# Side-chain requirements of a nanobody against a Phytophthora RNase H-like domain

A surface that mixes exposed hydrocarbon with charged groups and a free strand edge poses a chemical problem: a binder must cover the nonpolar parts without stranding the polar ones away from water. This site belonged to a reverse transcriptase RNase H-like domain-containing protein from Phytophthora fragariae. All structures and binding effects described here were computed rather than measured.

Target sequence: MLPDTSRPFHVVSDASDFAIGCALMQFDAEGRERVVSYQSRQMKPAEKNYPVHDKELLAMRYALIKFRVYLLGEQTFAVYTDHASLRTAMKSPHLSQRMARWLSFFAEYNCVVHYKPGKN

Starting nanobody sequence: QVQLQESGGGLVQAGGSLRLSCAASGGSISTYIMAWFRQAPGKAREFAAGINRDGSSTDYEDSVKGRFTISRDNAKNTMYLQMNSLKPEDTAVYYCAAARMVDNPERHTIRFQLYWGKGTQVTVSS

Predicted starting complex, target first:
């Protein structure tokens, strides 16, 4: 799939206990979702002990780094994740020190995170 | 709209101390994670220290850990950076930043908001 820089991109990210992954996506002229690029890696030993929401942020950060050339700019793009854990973390006074560093990173990008409705 | 204004920068001898302040207006900082970044001449802006919303957790870049202390007073709408044992390598423009995630539960979306101060110069002479 060749990228079309005149059309918006979006990102799908996911984390498990053992790996993080992401895909750079576009909709074609017929509205069909197409994969431009995949990236994944295994969790580092320290990362395996992260809370779930930190693992989700890690996957999102990984995607933004890997797809930076397509994503950095003023145009808004979407990031899709399966987890509502970010909503839970947003309500908690116990945001990790890691989130302070990473939220500043995420704010460099003009993105909107879409999450699936969860149990809360 | 939160606006941030740094103060307390200046010229100081190596080994000295400075206390930076970041005063916020136009909104409360109580819902934001706050941070200090710095930009040395010819370098990219880099994270120095961060603090969560209620001040209970902090994070530091390795080069400042043990020398710098970030704190906040939400009642005064102000964040601080106490800088001790300053080195010439700490010479930079220091920026405060406020960041948060904003939930829209009807659309199942989260946005990141980031506000920057204008910066304050810190110069450490040998």
């Amino acid at each position: 799939m060749l990228p079309d820089t005149s059309r918006p991109f979006h990102v799908v990210s996911d984390a498990s206990d053992f790996a993080i992954g992401c895909a750079l996506m576009q909709f074609d002229a017929e509205g069909r979702e197409r994969v431009v690029s995949y990236q994944s890696r295994q969790m580092k030993p320290a990362e395996k002990n992260y809370p779930v929401h930190d693992k989700e942020l890690l996957a999102m950060r990984y995607a933004l780094i890997k797809f930076r050339v397509y994503l950095l700019g003023e145009q808004t793009f979407a990031v899709y994740t399966d987890h509502a854990s970010l909503r839970t973390a947003m309500k908690s006074p116990h945001l990790s020190q890691r989130m302070a560093r990473w939220l500043s990173f995420f704010a460099e990008y003009n993105c909107v995170v879409h999450y699936k409705p969860g149990k809360n | 709209q939160v606006q941030l204004q740094e103060s307390g920068g200046g010229l100081v001898q190596a080994g000295g101390s400075l206390r930076l302040s970041c005063a916020a207006s136009g909104g409360s900082i109580s819902t934001y994670i706050m941070a200090w970044f710095r930009q040395a001449p010819g370098k990219a802006r880099e994270f120095a220290a961060g603090i969560n919303r209620d001040g209970s957790s902090t994070d530091y870049e390795d080069s400042v850990k043990g020398r710098f202390t970030i704190s906040r007073d939400n009642a005064k709408n102000t964040m601080y950076l106490q800088m001790n044992s300053l080195k010439p390598e700490d010479t930079a423009v220091y920026y405060c930043a406020a960041a948060r995630m904003v939930d829209n539960p009807e659309r199942h979306t989260i946005r990141f908001q980031l506000y920057w101060g204008k910066g304050t110069q810190v110069t450490v002479s040998s």

Residues were numbered sequentially along each chain, without an antibody scheme. Each trial mutated the incumbent, meaning the best binder so far, and only improvements were carried forward.

## The CDR2 edge and the helical face

The complex formed with the binder bearing Ser57Asp and Thr58Gly was predicted to be about as tight as the starting one, and neither mutation was kept. Asp57 gained a hydrogen bond to target Gln97 while position 58 lost its backbone bond to that residue, plausibly an even exchange.

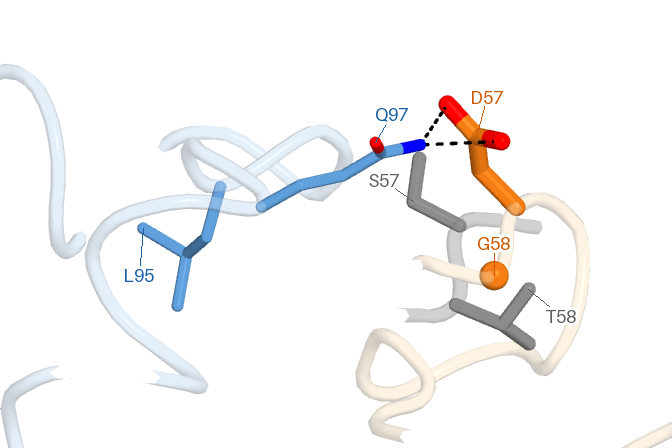
Ser57Asp and Thr58Gly beside target Leu95 and Gln97, with old side chains gray, new ones orange and target residues blue. The close-ups each come from a single predicted structure, whose polar contacts are dashed; the description keeps to bonds found in a majority of the models.

What Thr31Asp and Leu114Phe produced was tighter predicted binding, and both entered the incumbent. Leu114 had rested against target Ala107, whereas Phe114 also reached Met99, Leu103 and Phe106, displacing binder Phe112 from the latter two. Position 31 made no lasting contact, so fuller coverage of this nonpolar patch was the likelier cause.

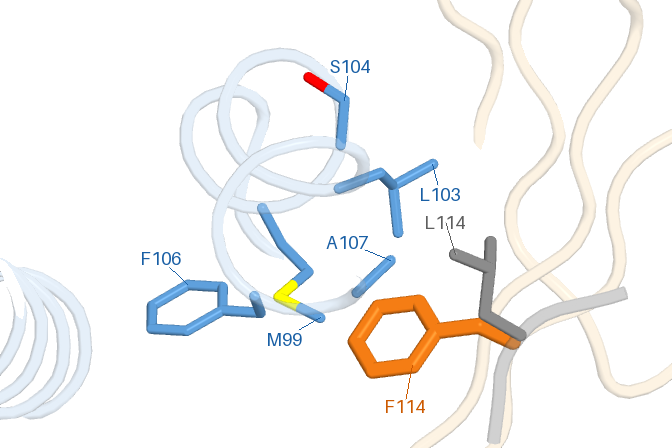
Leu114Phe with target Met99, Leu103, Phe106 and Ala107.

Asp59Phe and Phe114Arg made a far poorer predicted binder than the incumbent. Phe59 forfeited the salt bridge to target Arg101. Arg114 hydrogen-bonded to the backbone of target Ala107 but left Met99, Leu103 and Phe106. Either loss could have dominated.

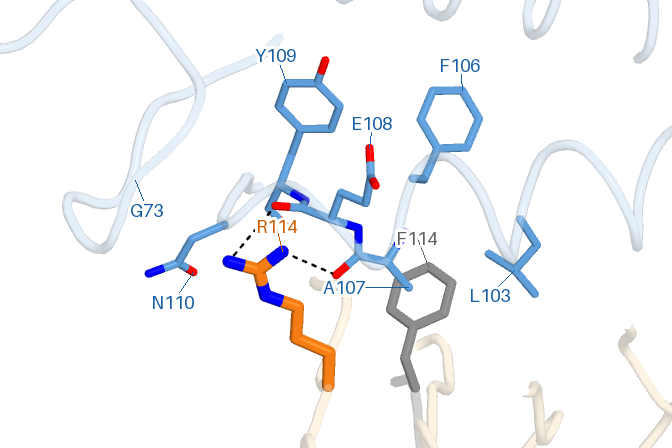
Phe114Arg with target Leu103, Phe106 and Ala107.

## CDR3 along the strand and adjoining helices

With Arg53Phe and Phe112Asp, the modelled complex was far looser. Arg53 had hydrogen-bonded to the target backbone, and Phe112 had lain against target Met60, Met99 and Cys111. The mutant could not be placed reliably, so its contacts were unknown, although a carboxylate would be expected to suit those nonpolar neighbors badly.

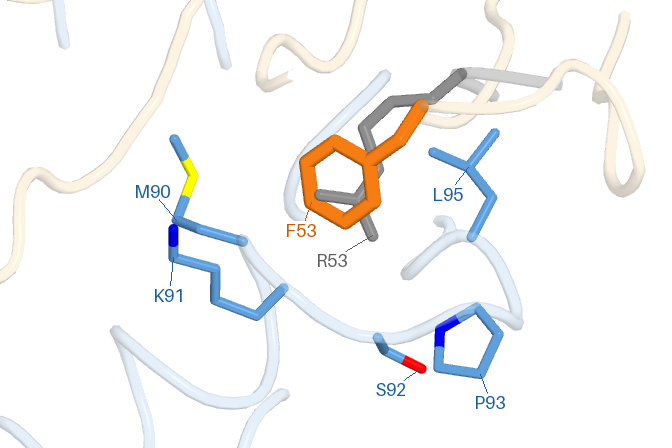
Arg53Phe near target Met90, Ser92 and Pro93.

Arg100Gln and His108Gly produced weaker predicted binding. Gly108 retained the backbone hydrogen bond with target Tyr115 but lacked the ring that had covered Tyr115 and Pro117. Position 100 had no stable target contact in either form, suggesting that the lost ring mattered, though an effect on loop shape remained possible.

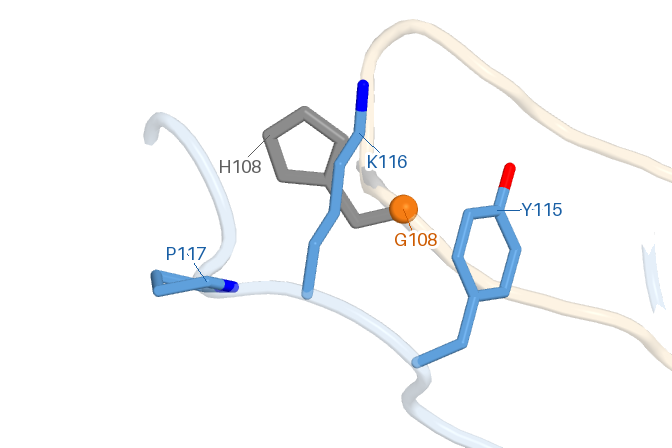
His108Gly beside target Tyr115, Lys116 and Pro117.

Thr109Gln and Phe112Val gave a binder computed to be far poorer than the incumbent. Gln109 touched target Val112 and His114, as threonine had. The binder's new valine, however, lost all of the phenylalanine's contacts, implying that position 112 needed reach as well as nonpolar character.

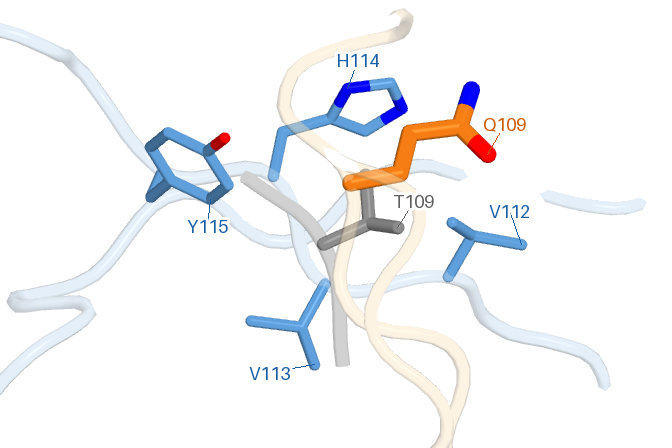
Thr109Gln alongside target Val112 and His114.

The complex bearing Asp54Leu and Ala99Phe was predicted to be tighter, and this design became the incumbent. Ala99 had met only target Leu103, while Phe99 extended to Met99. Position 54 grazed target Pro93 before and after. Added nonpolar burial by the ring was a reasonable explanation, but the trial did not isolate it.

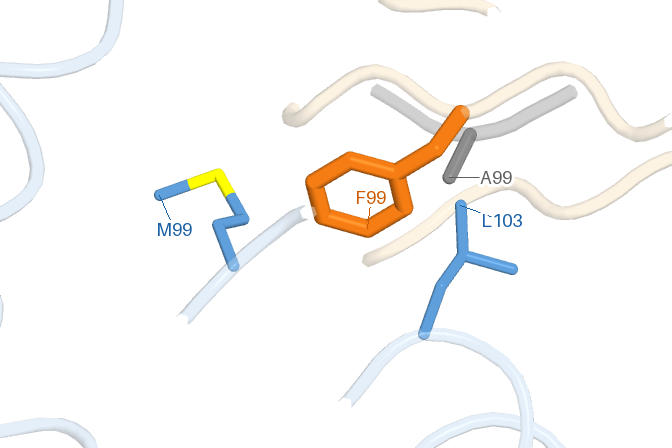
Ala99Phe with target Met99 and Leu103.

What Asp103Tyr and Asn104Trp produced was weaker modelled binding. Tyr103 still lay against target Arg87 and Met90 but lost the aspartate's salt bridge to Arg87 and hydrogen bond to Tyr115. Asn104 had brushed Tyr115, and Trp104 found no steady partner. Bulk apparently did not replace matched polar groups.

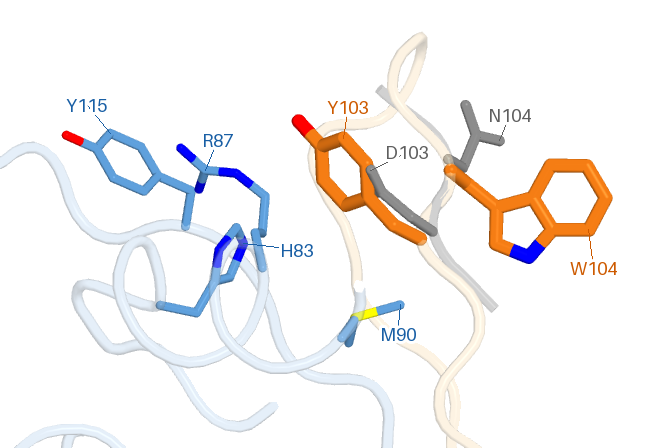
Asp103Tyr and Asn104Trp near target Arg87, Met90 and Tyr115.

Phe99Leu and Phe114Tyr yielded a poorer predicted binder. Leu99 kept the same target partners, Met99 and Leu103. Tyr114 hydrogen-bonded to the backbone of target Ala107 but withdrew from Leu103 and Phe106, much as arginine had. Satisfying the hydroxyl may have drawn the ring off the patch.

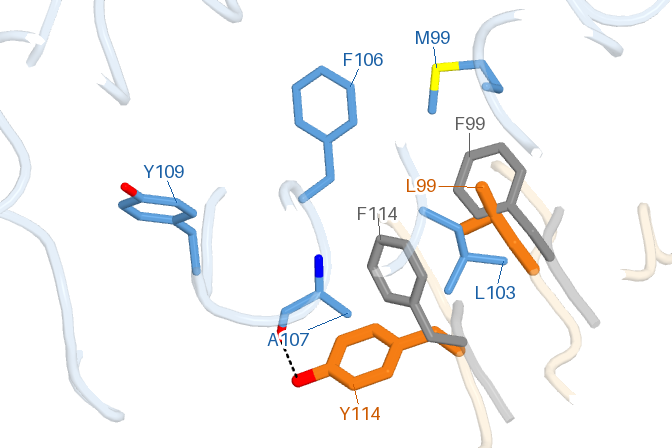
Phe114Tyr and Phe99Leu with target Met99, Leu103, Phe106 and Ala107.

## The target loop and neighboring helix

With Arg53Tyr and Ser56Asn, the complex was predicted to be about as tight as before, and the incumbent stood. Tyr53 gave up a hydrogen bond to the backbone of target Ser92, while position 56 stayed at the margin of Pro93. New contacts from binder Ser57 to target His94 and Leu95 may have compensated.

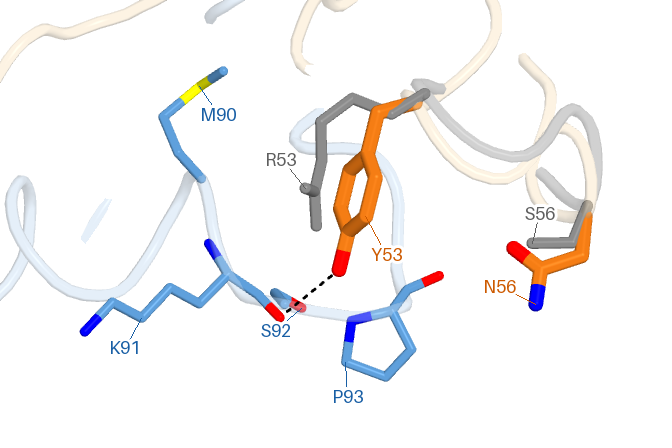
Arg53Tyr and Ser56Asn beside target Met90, Lys91, Ser92 and Pro93.

Asp59Val and Ala97Met led to weaker computed binding. Val59 touched target Leu95 and Gln97, and binder Met97 met target Leu103 more fully than alanine had. These gains seemingly failed to repay the losses, which included the salt bridge to target Arg101 and binder Phe37's contact with Leu103.

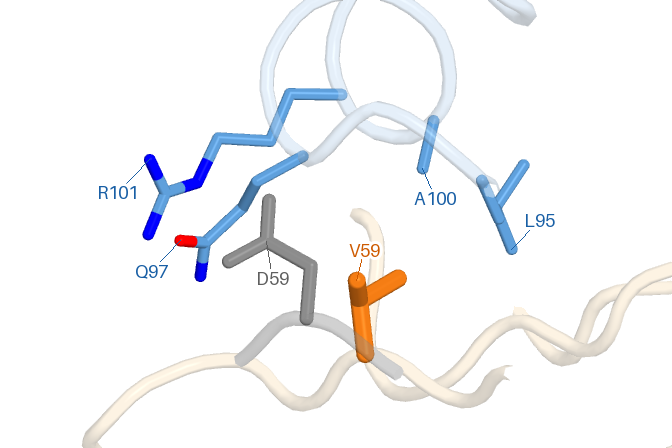
Asp59Val with target Leu95, Gln97 and Arg101.

Ser56Asp and Phe114Met made a far poorer binder in the prediction. Met114 retained target Leu103 and Ala107 but missed Phe106, suggesting that a flexible chain substituted badly for the flat ring. Asp56 lost only a marginal contact with target Pro93, though its charge could also have contributed.

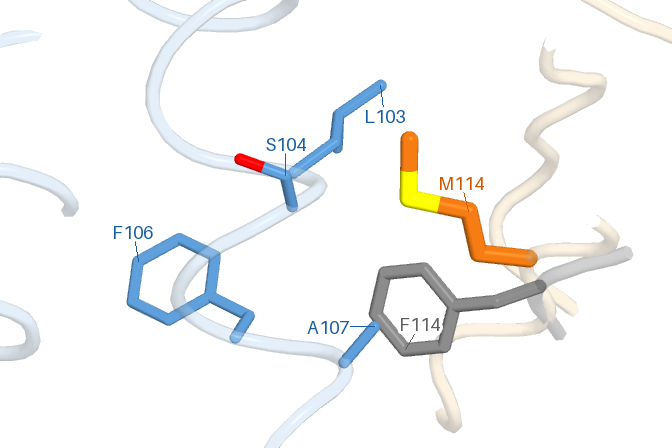
Phe114Met with target Leu103, Phe106 and Ala107.

The complex carrying Asn52Leu and Asp59Glu was predicted to be far looser. Leu52 lay against target His94 and Leu95 but lost the hydrogen bond to the Pro93 backbone. Glu59 kept the negative charge yet formed no salt bridge with target Arg101, and binder Tyr60's backbone bond to that arginine also disappeared. The pairing therefore appeared to depend on side-chain length.

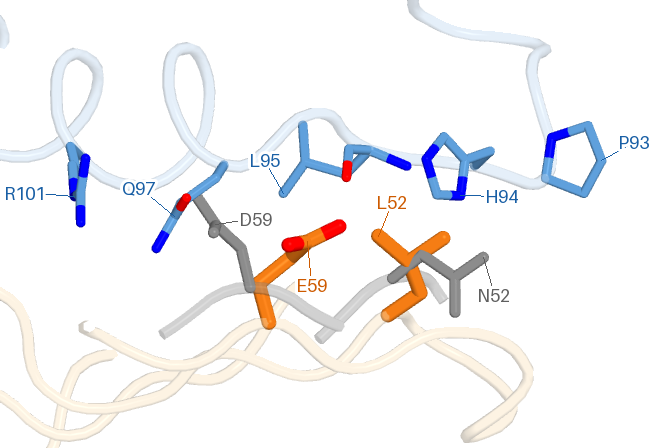
Asn52Leu and Asp59Glu with target Pro93, His94, Leu95, Gln97 and Arg101.

## Aliphatic contacts from CDR1 and CDR3

What Ile33Val and Ile110Ala produced was much weaker predicted binding. Ala110 preserved its backbone bond with target Val113 and its contact with Met90, but no longer reached Leu86, Arg87 or Tyr115. Binder Asp103 also lost its bond to Tyr115. Val33 kept target Leu95 and added Ala100, so truncation at 110 was the more probable cause.

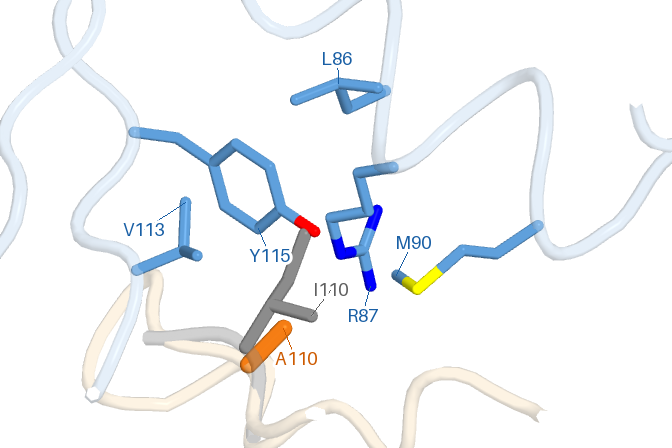
Ile110Ala among target Leu86, Arg87, Met90, Val113 and Tyr115.

Ile33Leu and Val102Leu gave a better predicted binder, and both were kept. Leu33 contacted target Leu95 and Ala100, where the incumbent's isoleucine met only Leu95, while position 102 still only skimmed target Met90. Because Val33 had also reached Ala100, the contacts did not clearly explain the gain.

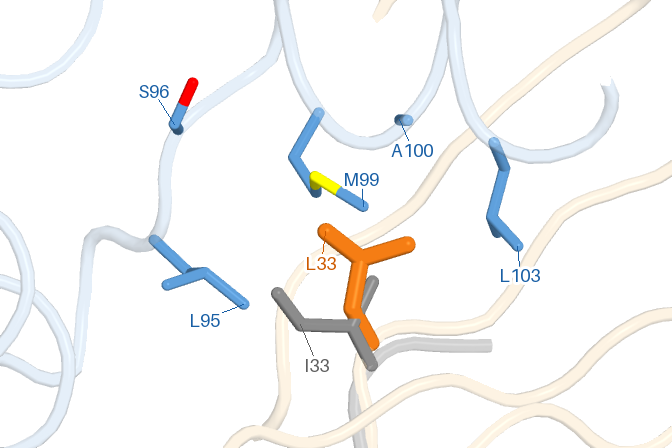
Ile33Leu with target Leu95, Met99, Ala100 and Leu103.

## The assembled interface

The best design carried Thr31Asp, Ile33Leu, Asp54Leu, Ala99Phe, Val102Leu and Leu114Phe. It was predicted to bind far better than the starting nanobody, through a confidently modelled interface.

Final sequence: QVQLQESGGGLVQAGGSLRLSCAASGGSISDYLMAWFRQAPGKAREFAAGINRLGSSTDYEDSVKGRFTISRDNAKNTMYLQMNSLKPEDTAVYYCAAFRMLDNPERHTIRFQFYWGKGTQVTVSS

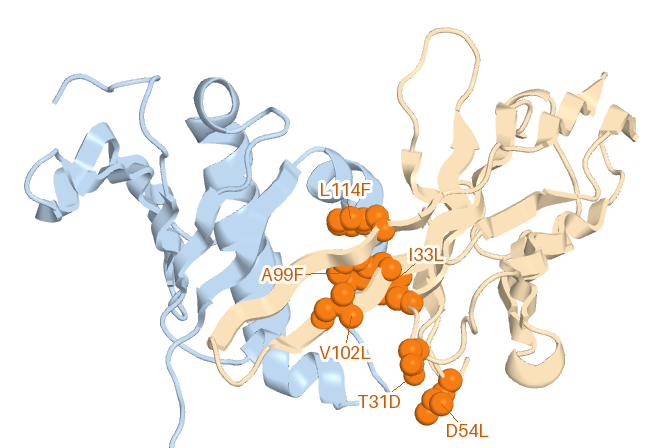
The final complex, with the target pale blue, the binder pale orange and side chains that differ from the start as orange spheres.

The predictions favored phenylalanines at binder positions 99, 112 and 114, covering target Met60, Met99, Leu103 and Phe106. Along the target strand, they favored backbone pairing backed by substantial side chains, as in binder His108 and Ile110. Around this core they preferred short polar groups: binder Asp59 for target Arg101, Asp103 for Arg87 and Tyr115, and Asn52 for the Pro93 backbone. Leucine suited binder position 33, and positions 57 and 58 tolerated change.

Because mutations came in pairs, these assignments remained inferences. The predictions disfavored shrinking binder residue 110 or 112, placing charge or a hydroxyl in the aromatic cluster, exchanging Phe114 for a flexible chain, and replacing either salt-bridging aspartate, even with glutamate at position 59.